# Editing a nanobody against ribosomal protein bL9

Exposed β-strands pose an awkward chemical problem. Greasy side chains lie beside hydroxyls and charges, so a binder must cover the former without stranding the latter away from water. Our target, the bacterial large ribosomal subunit protein bL9, offers such a surface, bordered by loops and helices.

Target sequence: MRVILRTDVPKLGKTGEICEVSAGYARNFLLPQHLAYPATPGAEAKVADEQRIKQRRVEKEHRSLLELAGQLRDVSLTIAVTVGAQDQLYGSVNEREIVEALKQEYSIELEEKNLKLEEPIRQLGVYRVPVRLAENVESMVTVWVVKSDGQHQS

Starting nanobody: QVKLEESGGGLVQAGRSLRLSCAASEHTFSSLNLGWFRQAPGKERESVAVIFSKGGYTSYADSVKGRFTISRDNAKKTLYLQMNSLKPEDTAVYYCAAHRPRRGSRLSWGQGTQVTVSS

Here is the predicted structure of the unmutated complex.
Amino acid sequence: MRVILRTDVPKLGKTGEICEVSAGYARNFLLPQHLAYPATPGAEAKVADEQRIKQRRVEKEHRSLLELAGQLRDVSLTIAVTVGAQDQLYGSVNEREIVEALKQEYSIELEEKNLKLEEPIRQLGVYRVPVRLAENVESMVTVWVVKSDGQHQS
Amino acid sequence: QVKLEESGGGLVQAGRSLRLSCAASEHTFSSLNLGWFRQAPGKERESVAVIFSKGGYTSYADSVKGRFTISRDNAKKTLYLQMNSLKPEDTAVYYCAAHRPRRGSRLSWGQGTQVTVSS
């Protein structure tokens, strides 16, 4: 007998899953306790369609993240800063500044948690910053921390 | 974007020197920020030295300070890395990189040149 679970049932399945069970188990336990309802052909078809749609959405998102990972590897950000003596920054460049620069210069939206910057950047130079978009989708961005145009240079 | 070609790599004994060159096919070479990066087996590519177009500012990784010198010749459109007092730890593929400081620019890489330092 096929049933659709109304709630998570240990060792059987989760809410919304279609399960094949004995008729006695359904009639004497699952159905009377409102833990499941009969899987009619229409109900089964609807659940199958919903799962198909969900799977397509997951796959589309994964492909989008892989494309973004490729784009990020080619990104070269310029972050202009004001420096004091010996080219030390008065502040630092952190994940927030990098995320903002990505949005402004490339129209790429990331969250600060996606960036794996170990310490805030406090010196001029070039930095390769790891990016994690998902469990198995990782990338890098290159960040050039340069003097602001308003500073004298020869 | 910018086409870069490294040369000058090879096998060398520890304590010796090598000079790497990177030729660019870019008539606006003088406006580029340039750098040398390296990648040892099993490691991420790391910055070694950088030279900025404005002011000629240079920066070096701590591991190479005092031993390596980055320079550029804008007339020849060539970037150099003089590597002195080489150590086995300097063994890596060395890459030339060019950064155009414009919105939406992408980092350009050369093909890399192998440097191997024997003890």

Every structure and outcome here is computed, and none is measured. Residues are numbered sequentially along each chain, without an antibody numbering scheme.

In the starting model, the binder's N33, V50, F52, H99 and L107 gather around the target's W144, while its CDR3 loop extends toward the target's D74 and Y106. Each step edits the binder and compares it with the reference, the best design so far.

## Step 1: H99→R

When H99→R is modeled in CDR3, the complex is destabilized. Histidine hydrogen-bonds to the target's S76 and T78 and lies against its W144. With arginine there is no reliable pose, so we cannot describe the new contacts. Plausibly, a compact ring that both donates and accepts hydrogen bonds suits these hydroxyls better than a long cation does. We keep H99.

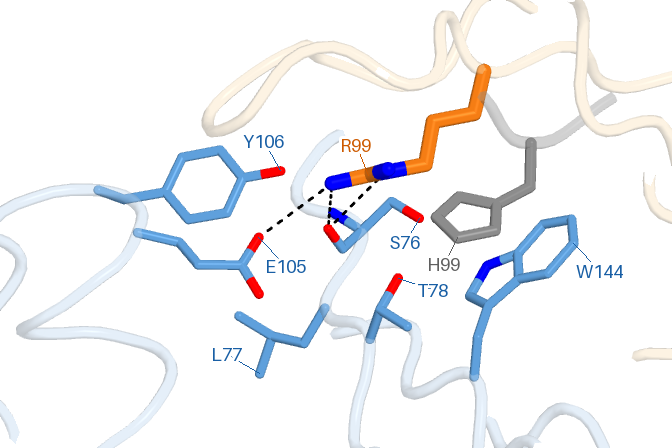
H99→R near the target's S76, T78 and W144, with the old side chain gray, the new one orange and target residues blue. Only one of the repeated predictions is pictured each time, with dashes for its possible hydrogen bonds; some don't hold up in repeat predictions, and the text doesn't count them.

## Step 2: K54→D

In our calculations, K54→D is predicted to leave binding about the same. This CDR2 lysine forms a salt bridge with D149 in a target loop, whereas aspartate finds no lasting partner. Even charge reversal is tolerated, perhaps because water competes well for an ion pair on a loop. The reference stands.

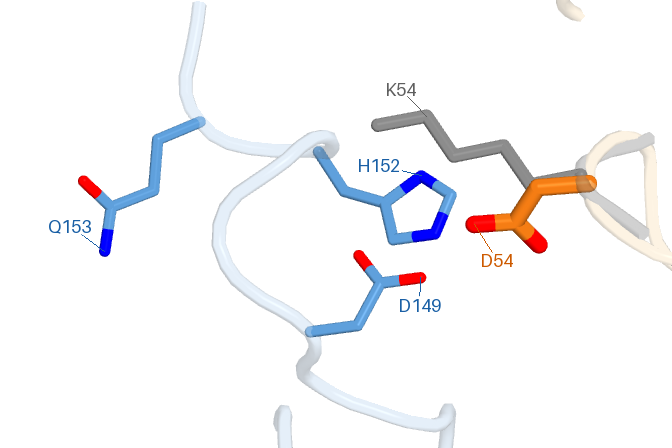
K54→D near the target's D149, H152 and Q153.

## Step 3: V50→A

The edit V50→A greatly improves predicted affinity. In CDR2, valine touches the target's V126 and W144, while alanine retains only V126. Contacts appear elsewhere: the binder's S47 meets V126 and hydrogen-bonds to its backbone, and the binder's W109 rests against the target's R128. In this setting, the smaller side chain may let the framework settle against the strand. This design becomes the reference.

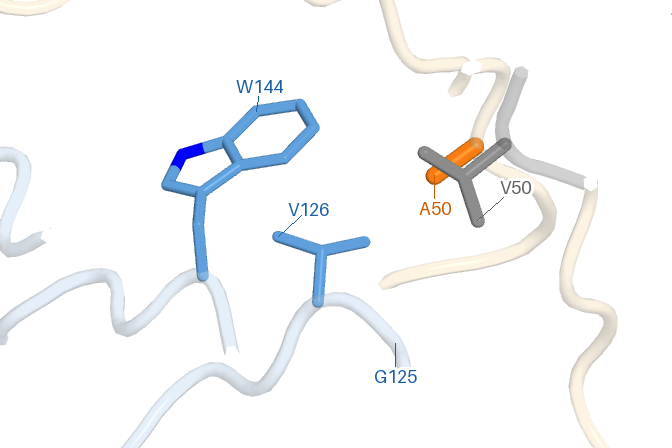
V50→A beside the target's G125, V126 and W144.

## Step 4: G35→S

Our calculations indicate that G35→S disfavors complex formation. Glycine in CDR1 only grazes the target's W144, and serine presses against it. The binder's S105 gains a backbone hydrogen bond with the target's S76, while its W109 leaves the target's R128. Added contact does not ensure a better fit, and there may be little room here for a side chain. We keep G35.

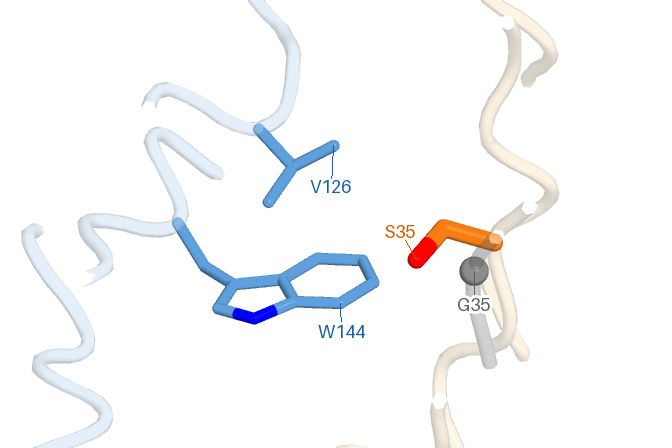
G35→S beside the target's V126 and W144.

## Step 5: G104→P

Following G104→P, the complex shows essentially unchanged predicted binding. Proline settles this part of CDR3 against the target's helical E105 and Y106, which glycine merely brushes. The binder's R45 gains a backbone hydrogen bond to the target's R128 as W109 loses that partner. The ring fits without a clear benefit, so the reference stands.

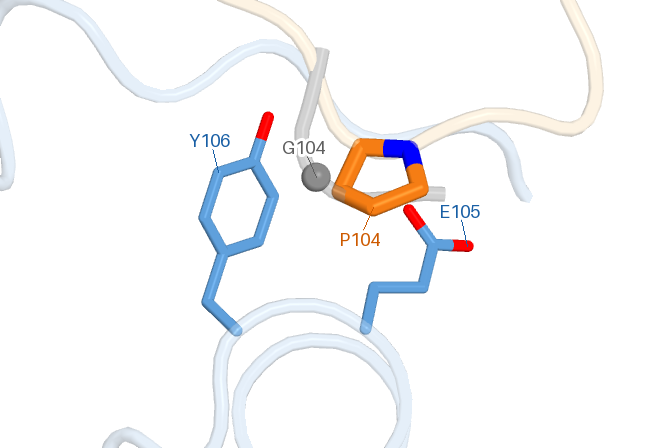
G104→P beside the target's E105 and Y106.

## Step 6: L107→I

When L107→I is modeled, the stability of the complex is little affected. Both CDR3 residues make a backbone hydrogen bond with the target's D74 and touch its T142. Isoleucine trades contact with the target's S76 for packing on D74, and the binder's W109 contact disappears. Rearranging a hydrocarbon among these polar neighbors seems to achieve little. We keep L107.

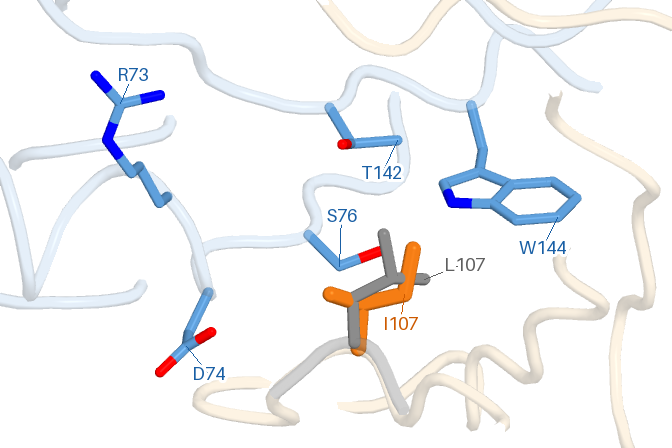
L107→I among the target's D74, S76, T142 and W144.

## Step 7: R106→K

The edit R106→K is predicted to leave binding much as it is. The binder's arginine forms a salt bridge with the target's D74, while lysine only lies against it. At the target's R128, the binder's R45 again replaces W109. This salt bridge appears dispensable, but the edit offers no gain and is set aside.

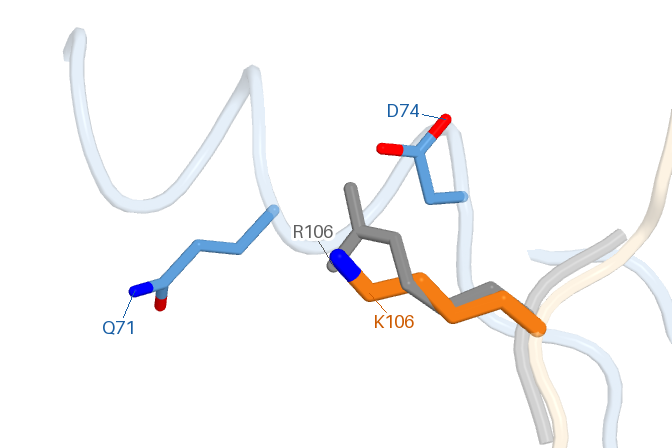
R106→K near the target's Q71 and D74.

## Step 8: G35→P, F52→L and S105→T

Together, G35→P, F52→L and S105→T sharply weaken predicted affinity. Proline pushes against the target's W144. Leucine in CDR2 retains W144 but loses phenylalanine's contacts with the target's G125 and V146, while threonine in CDR3 preserves the backbone hydrogen bond to the target's Y106. The binder's F37 also leaves the target's V126, and W109 disengages.

Step 4 makes position 35 a suspect, though these edits cannot be separated. None is carried forward.

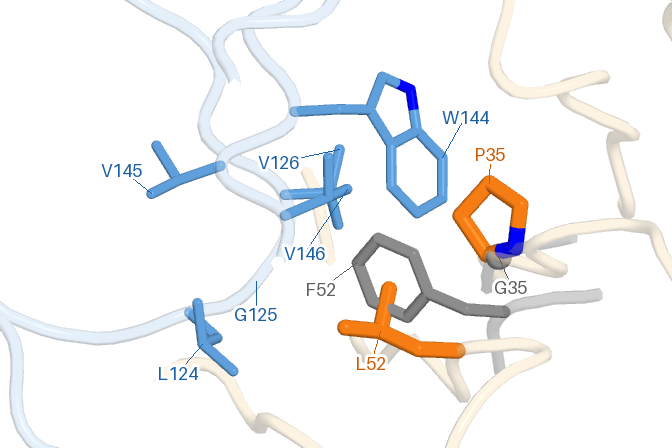
F52→L and G35→P near the target's G125, V126, W144 and V146.

## Step 9: L107→Q

Our calculations indicate that L107→Q favors complex formation. Glutamine keeps the backbone bond with the target's D74, gives up contact with its T142 and adds hydrogen bonds to its S76 and W144. Among other shifts, the binder's R45 replaces W109 at the target's R128, and its H99 packs against the target's T78.

Tryptophan is largely hydrophobic, but its ring NH can donate a hydrogen bond. An amide can satisfy that group and a serine hydroxyl, which leucine cannot, and this probably explains the gain. The Q107 design becomes the reference.

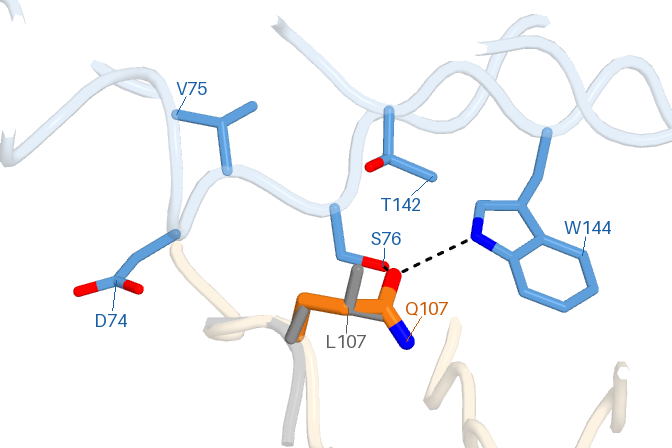
L107→Q among the target's D74, S76, T142 and W144.

## Step 10: Q107→N

Following Q107→N, the complex shows impaired predicted binding. The shorter amide still bonds to the target's S76, but its other side-chain partner is now T142 in place of W144. The R45 and H99 contacts gained in step 9 also vanish. Polarity alone seems insufficient, and the identity of the partner may matter. We keep Q107.

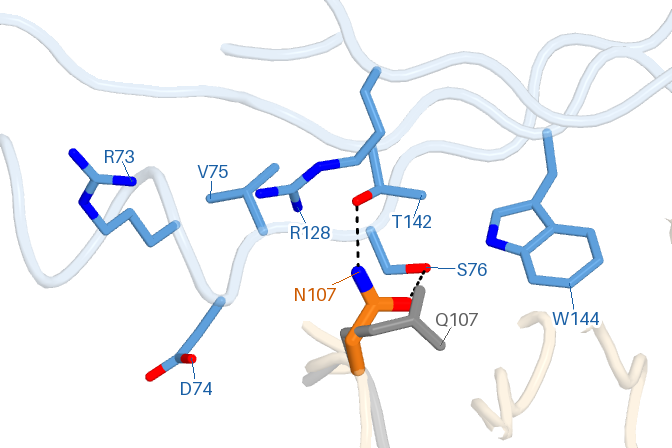
Q107→N among the target's S76, T142 and W144.

## Step 11: F52→G, Y57→F and R106→K

When F52→G, Y57→F and R106→K are modeled together, the complex is about as stable as before. Glycine gives up all steady contact at position 52. Nearby in CDR2, F57 keeps the target's L124 and exchanges its D87 for G125 and V146, both formerly covered by the binder's F52. The binder's G56 gains a backbone hydrogen bond to the target's K147, while lysine loses the D74 salt bridge.

One ring may be compensating for the removal of another. The reference stands.

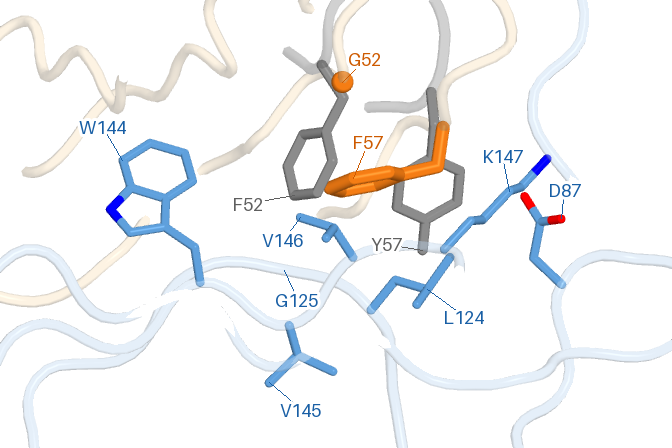
Y57→F and F52→G near the target's L124, G125, W144 and V146.

## Step 12: G35→E, S59→T and P101→S

The combination of G35→E, S59→T and P101→S is predicted to weaken binding greatly. Glutamate forms a salt bridge with the target's R128, while positions 59 and 101 remain at the margins. The framework loses ground: its F37 leaves the target's V126, and its E44 loses both a salt bridge with the target's R73 and contact with M140.

A new ion pair may cost more than it returns if it displaces the surrounding surface. Position 35 is again implicated without being isolated, and we discard all three edits.

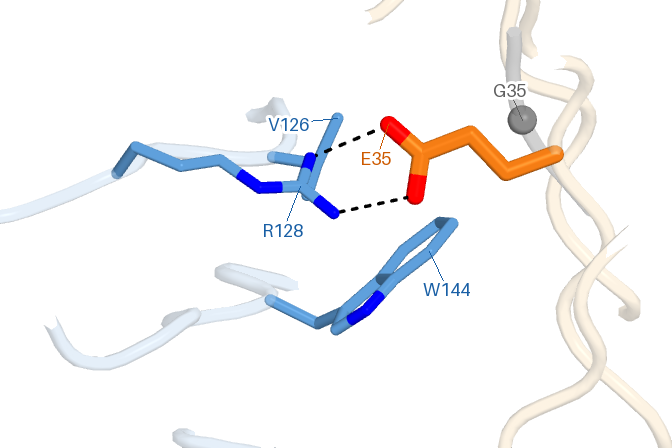
G35→E near the target's V126, R128 and W144.

## Step 13: L34→F, S105→R and R106→D

Together, L34→F, S105→R and R106→D leave predicted affinity roughly as it is. Position 34 in CDR1 still only skims the target's W144. Arginine lies against the target's Y106 in place of serine's backbone hydrogen bond, and aspartate abandons the salt bridge to the target's D74. The binder's H99 loses the target's S76, and its Q107 loses the backbone bond to D74.

The contacts do not explain why these losses cost so little. The reference stands.

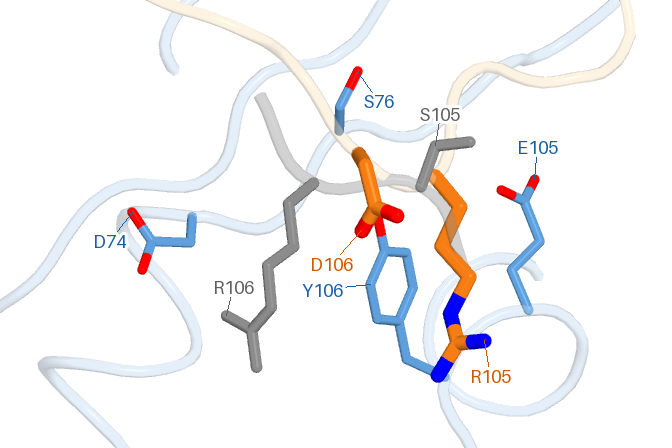
S105→R and R106→D near the target's D74, S76, E105 and Y106.

## Step 14: A50→V

Our calculations indicate that A50→V is about neutral toward complex formation. Valine regains the target's W144 alongside V126. The binder's Y57 bonds to the backbone of the target's L124, and its Q107 and W109 meet the target's T142 and R128, respectively.

This reverses step 3 without erasing its large gain. Position 107 has changed in between, so alanine's advantage may depend on its surroundings, and valine cannot simply be too large. We keep A50.

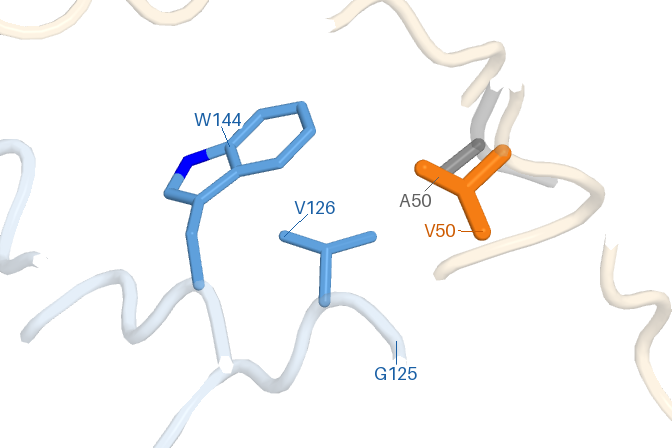
A50→V beside the target's G125, V126 and W144.

## Step 15: F52→L, G104→P and Q107→D

Following F52→L, G104→P and Q107→D, the complex shows improved predicted binding. Leucine retains the target's W144 and V146, exchanging G125 and V145 for L124. Proline rests against the target's E105 and Y106. Aspartate loses the backbone bond with the target's D74 but keeps the hydrogen bonds to S76 and W144, and the binder's H99 gains its own bond to W144.

Aspartate is as short as asparagine, so length alone cannot explain step 10. Bonding to both S76 and W144 is a more consistent explanation, although no single edit can claim this gain. All three enter the reference.

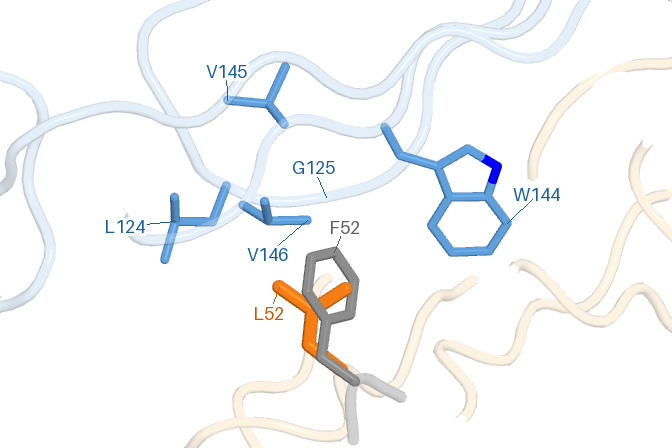
F52→L beside the target's L124, W144 and V146.

## Step 16: P101→Y

When P101→Y is modeled, the complex is largely unaffected. This CDR3 proline hardly reaches the target's T78, whereas tyrosine spreads across T78, A80 and V146. The extra coverage brings no clear gain, for reasons the contacts do not reveal. We keep P101.

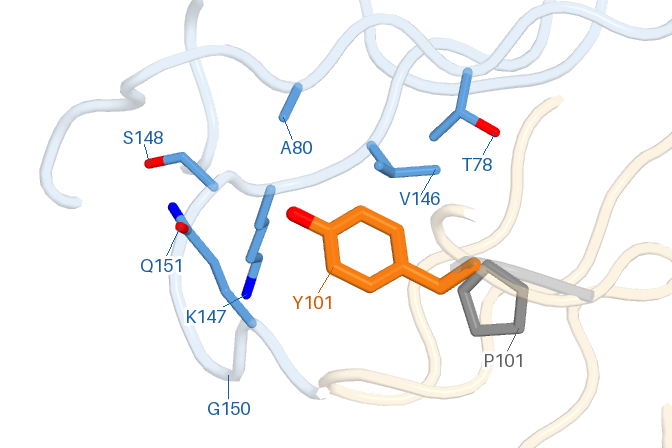
P101→Y near the target's T78, A80 and V146.

## Step 17: L34→V

The edit L34→V is predicted to leave binding about the same. Both side chains have only a glancing contact with the target's W144, although the binder's A50 now loses the target's G125. Position 34 probably serves the nanobody's fold more than the interface. We keep L34.

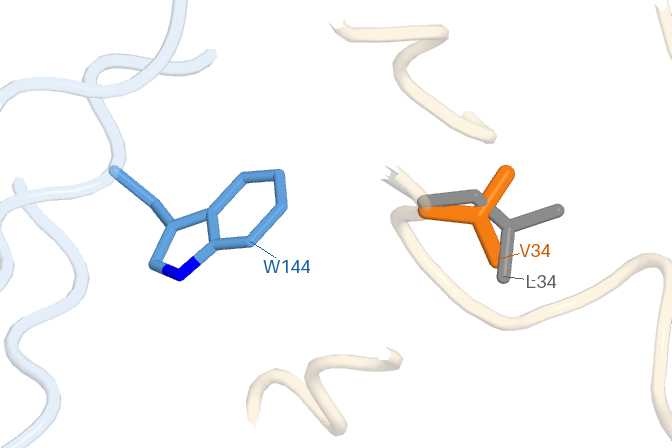
L34→V near the target's W144.

## Step 18: P101→G

The edit P101→G leaves predicted affinity essentially unchanged. Like proline, glycine scarcely meets the target's T78. With a rigid ring, a large aromatic and no side chain all faring alike, this position appears permissive. The reference stands.

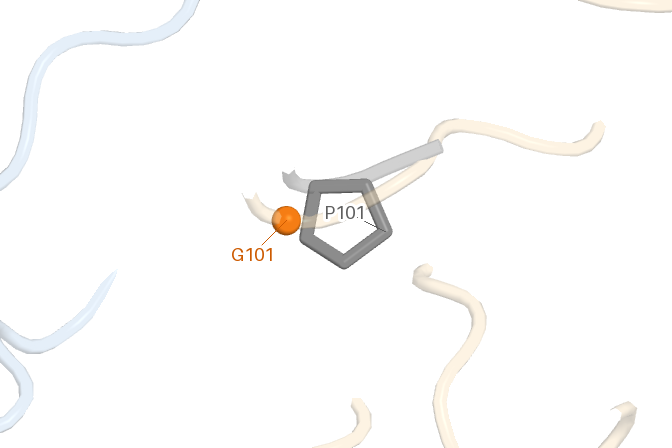
P101→G, with no target residue close enough to be drawn.

## The resulting design

The best design comes from step 15 and differs from the start by V50→A, F52→L, G104→P and L107→D. Its modeled interface is confident, and its predicted binding is far better than the starting nanobody's.

Final sequence: QVKLEESGGGLVQAGRSLRLSCAASEHTFSSLNLGWFRQAPGKERESVAAILSKGGYTSYADSVKGRFTISRDNAKKTLYLQMNSLKPEDTAVYYCAAHRPRRPSRDSWGQGTQVTVSS

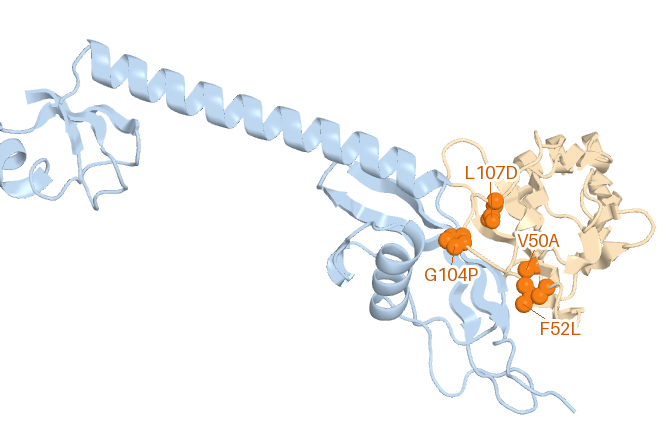
The whole final complex, with the target pale blue, the binder pale orange and side chains that differ from the start as orange spheres.

## What this target wants

The predictions favor a binder that treats the target's W144 as both a surface to cover and a hydrogen-bond partner. The binder's N33, L52 and H99 supply the cover. Histidine at 99 also bonds to the target's S76 and T78, and position 107 does best with a side chain that bonds to both S76 and W144: glutamine or, with its accompanying edits, aspartate.

Along the neighboring strand, the models favor a close fit of the binder's F37, S47 and a small hydrophobic residue at 50 around the target's V126, with framework E44 and R45 meeting the target's R73 and R128. Hydrophobic coverage of the target's L124 and V146 can apparently come from binder position 52 or 57.

The predictions argue against arginine at binder position 99, asparagine at 107 and replacing G35, since every design with a side chain there fares worse. They show little dependence on the salt bridges from binder positions 54 and 106, and little reward for changing 34 or 101.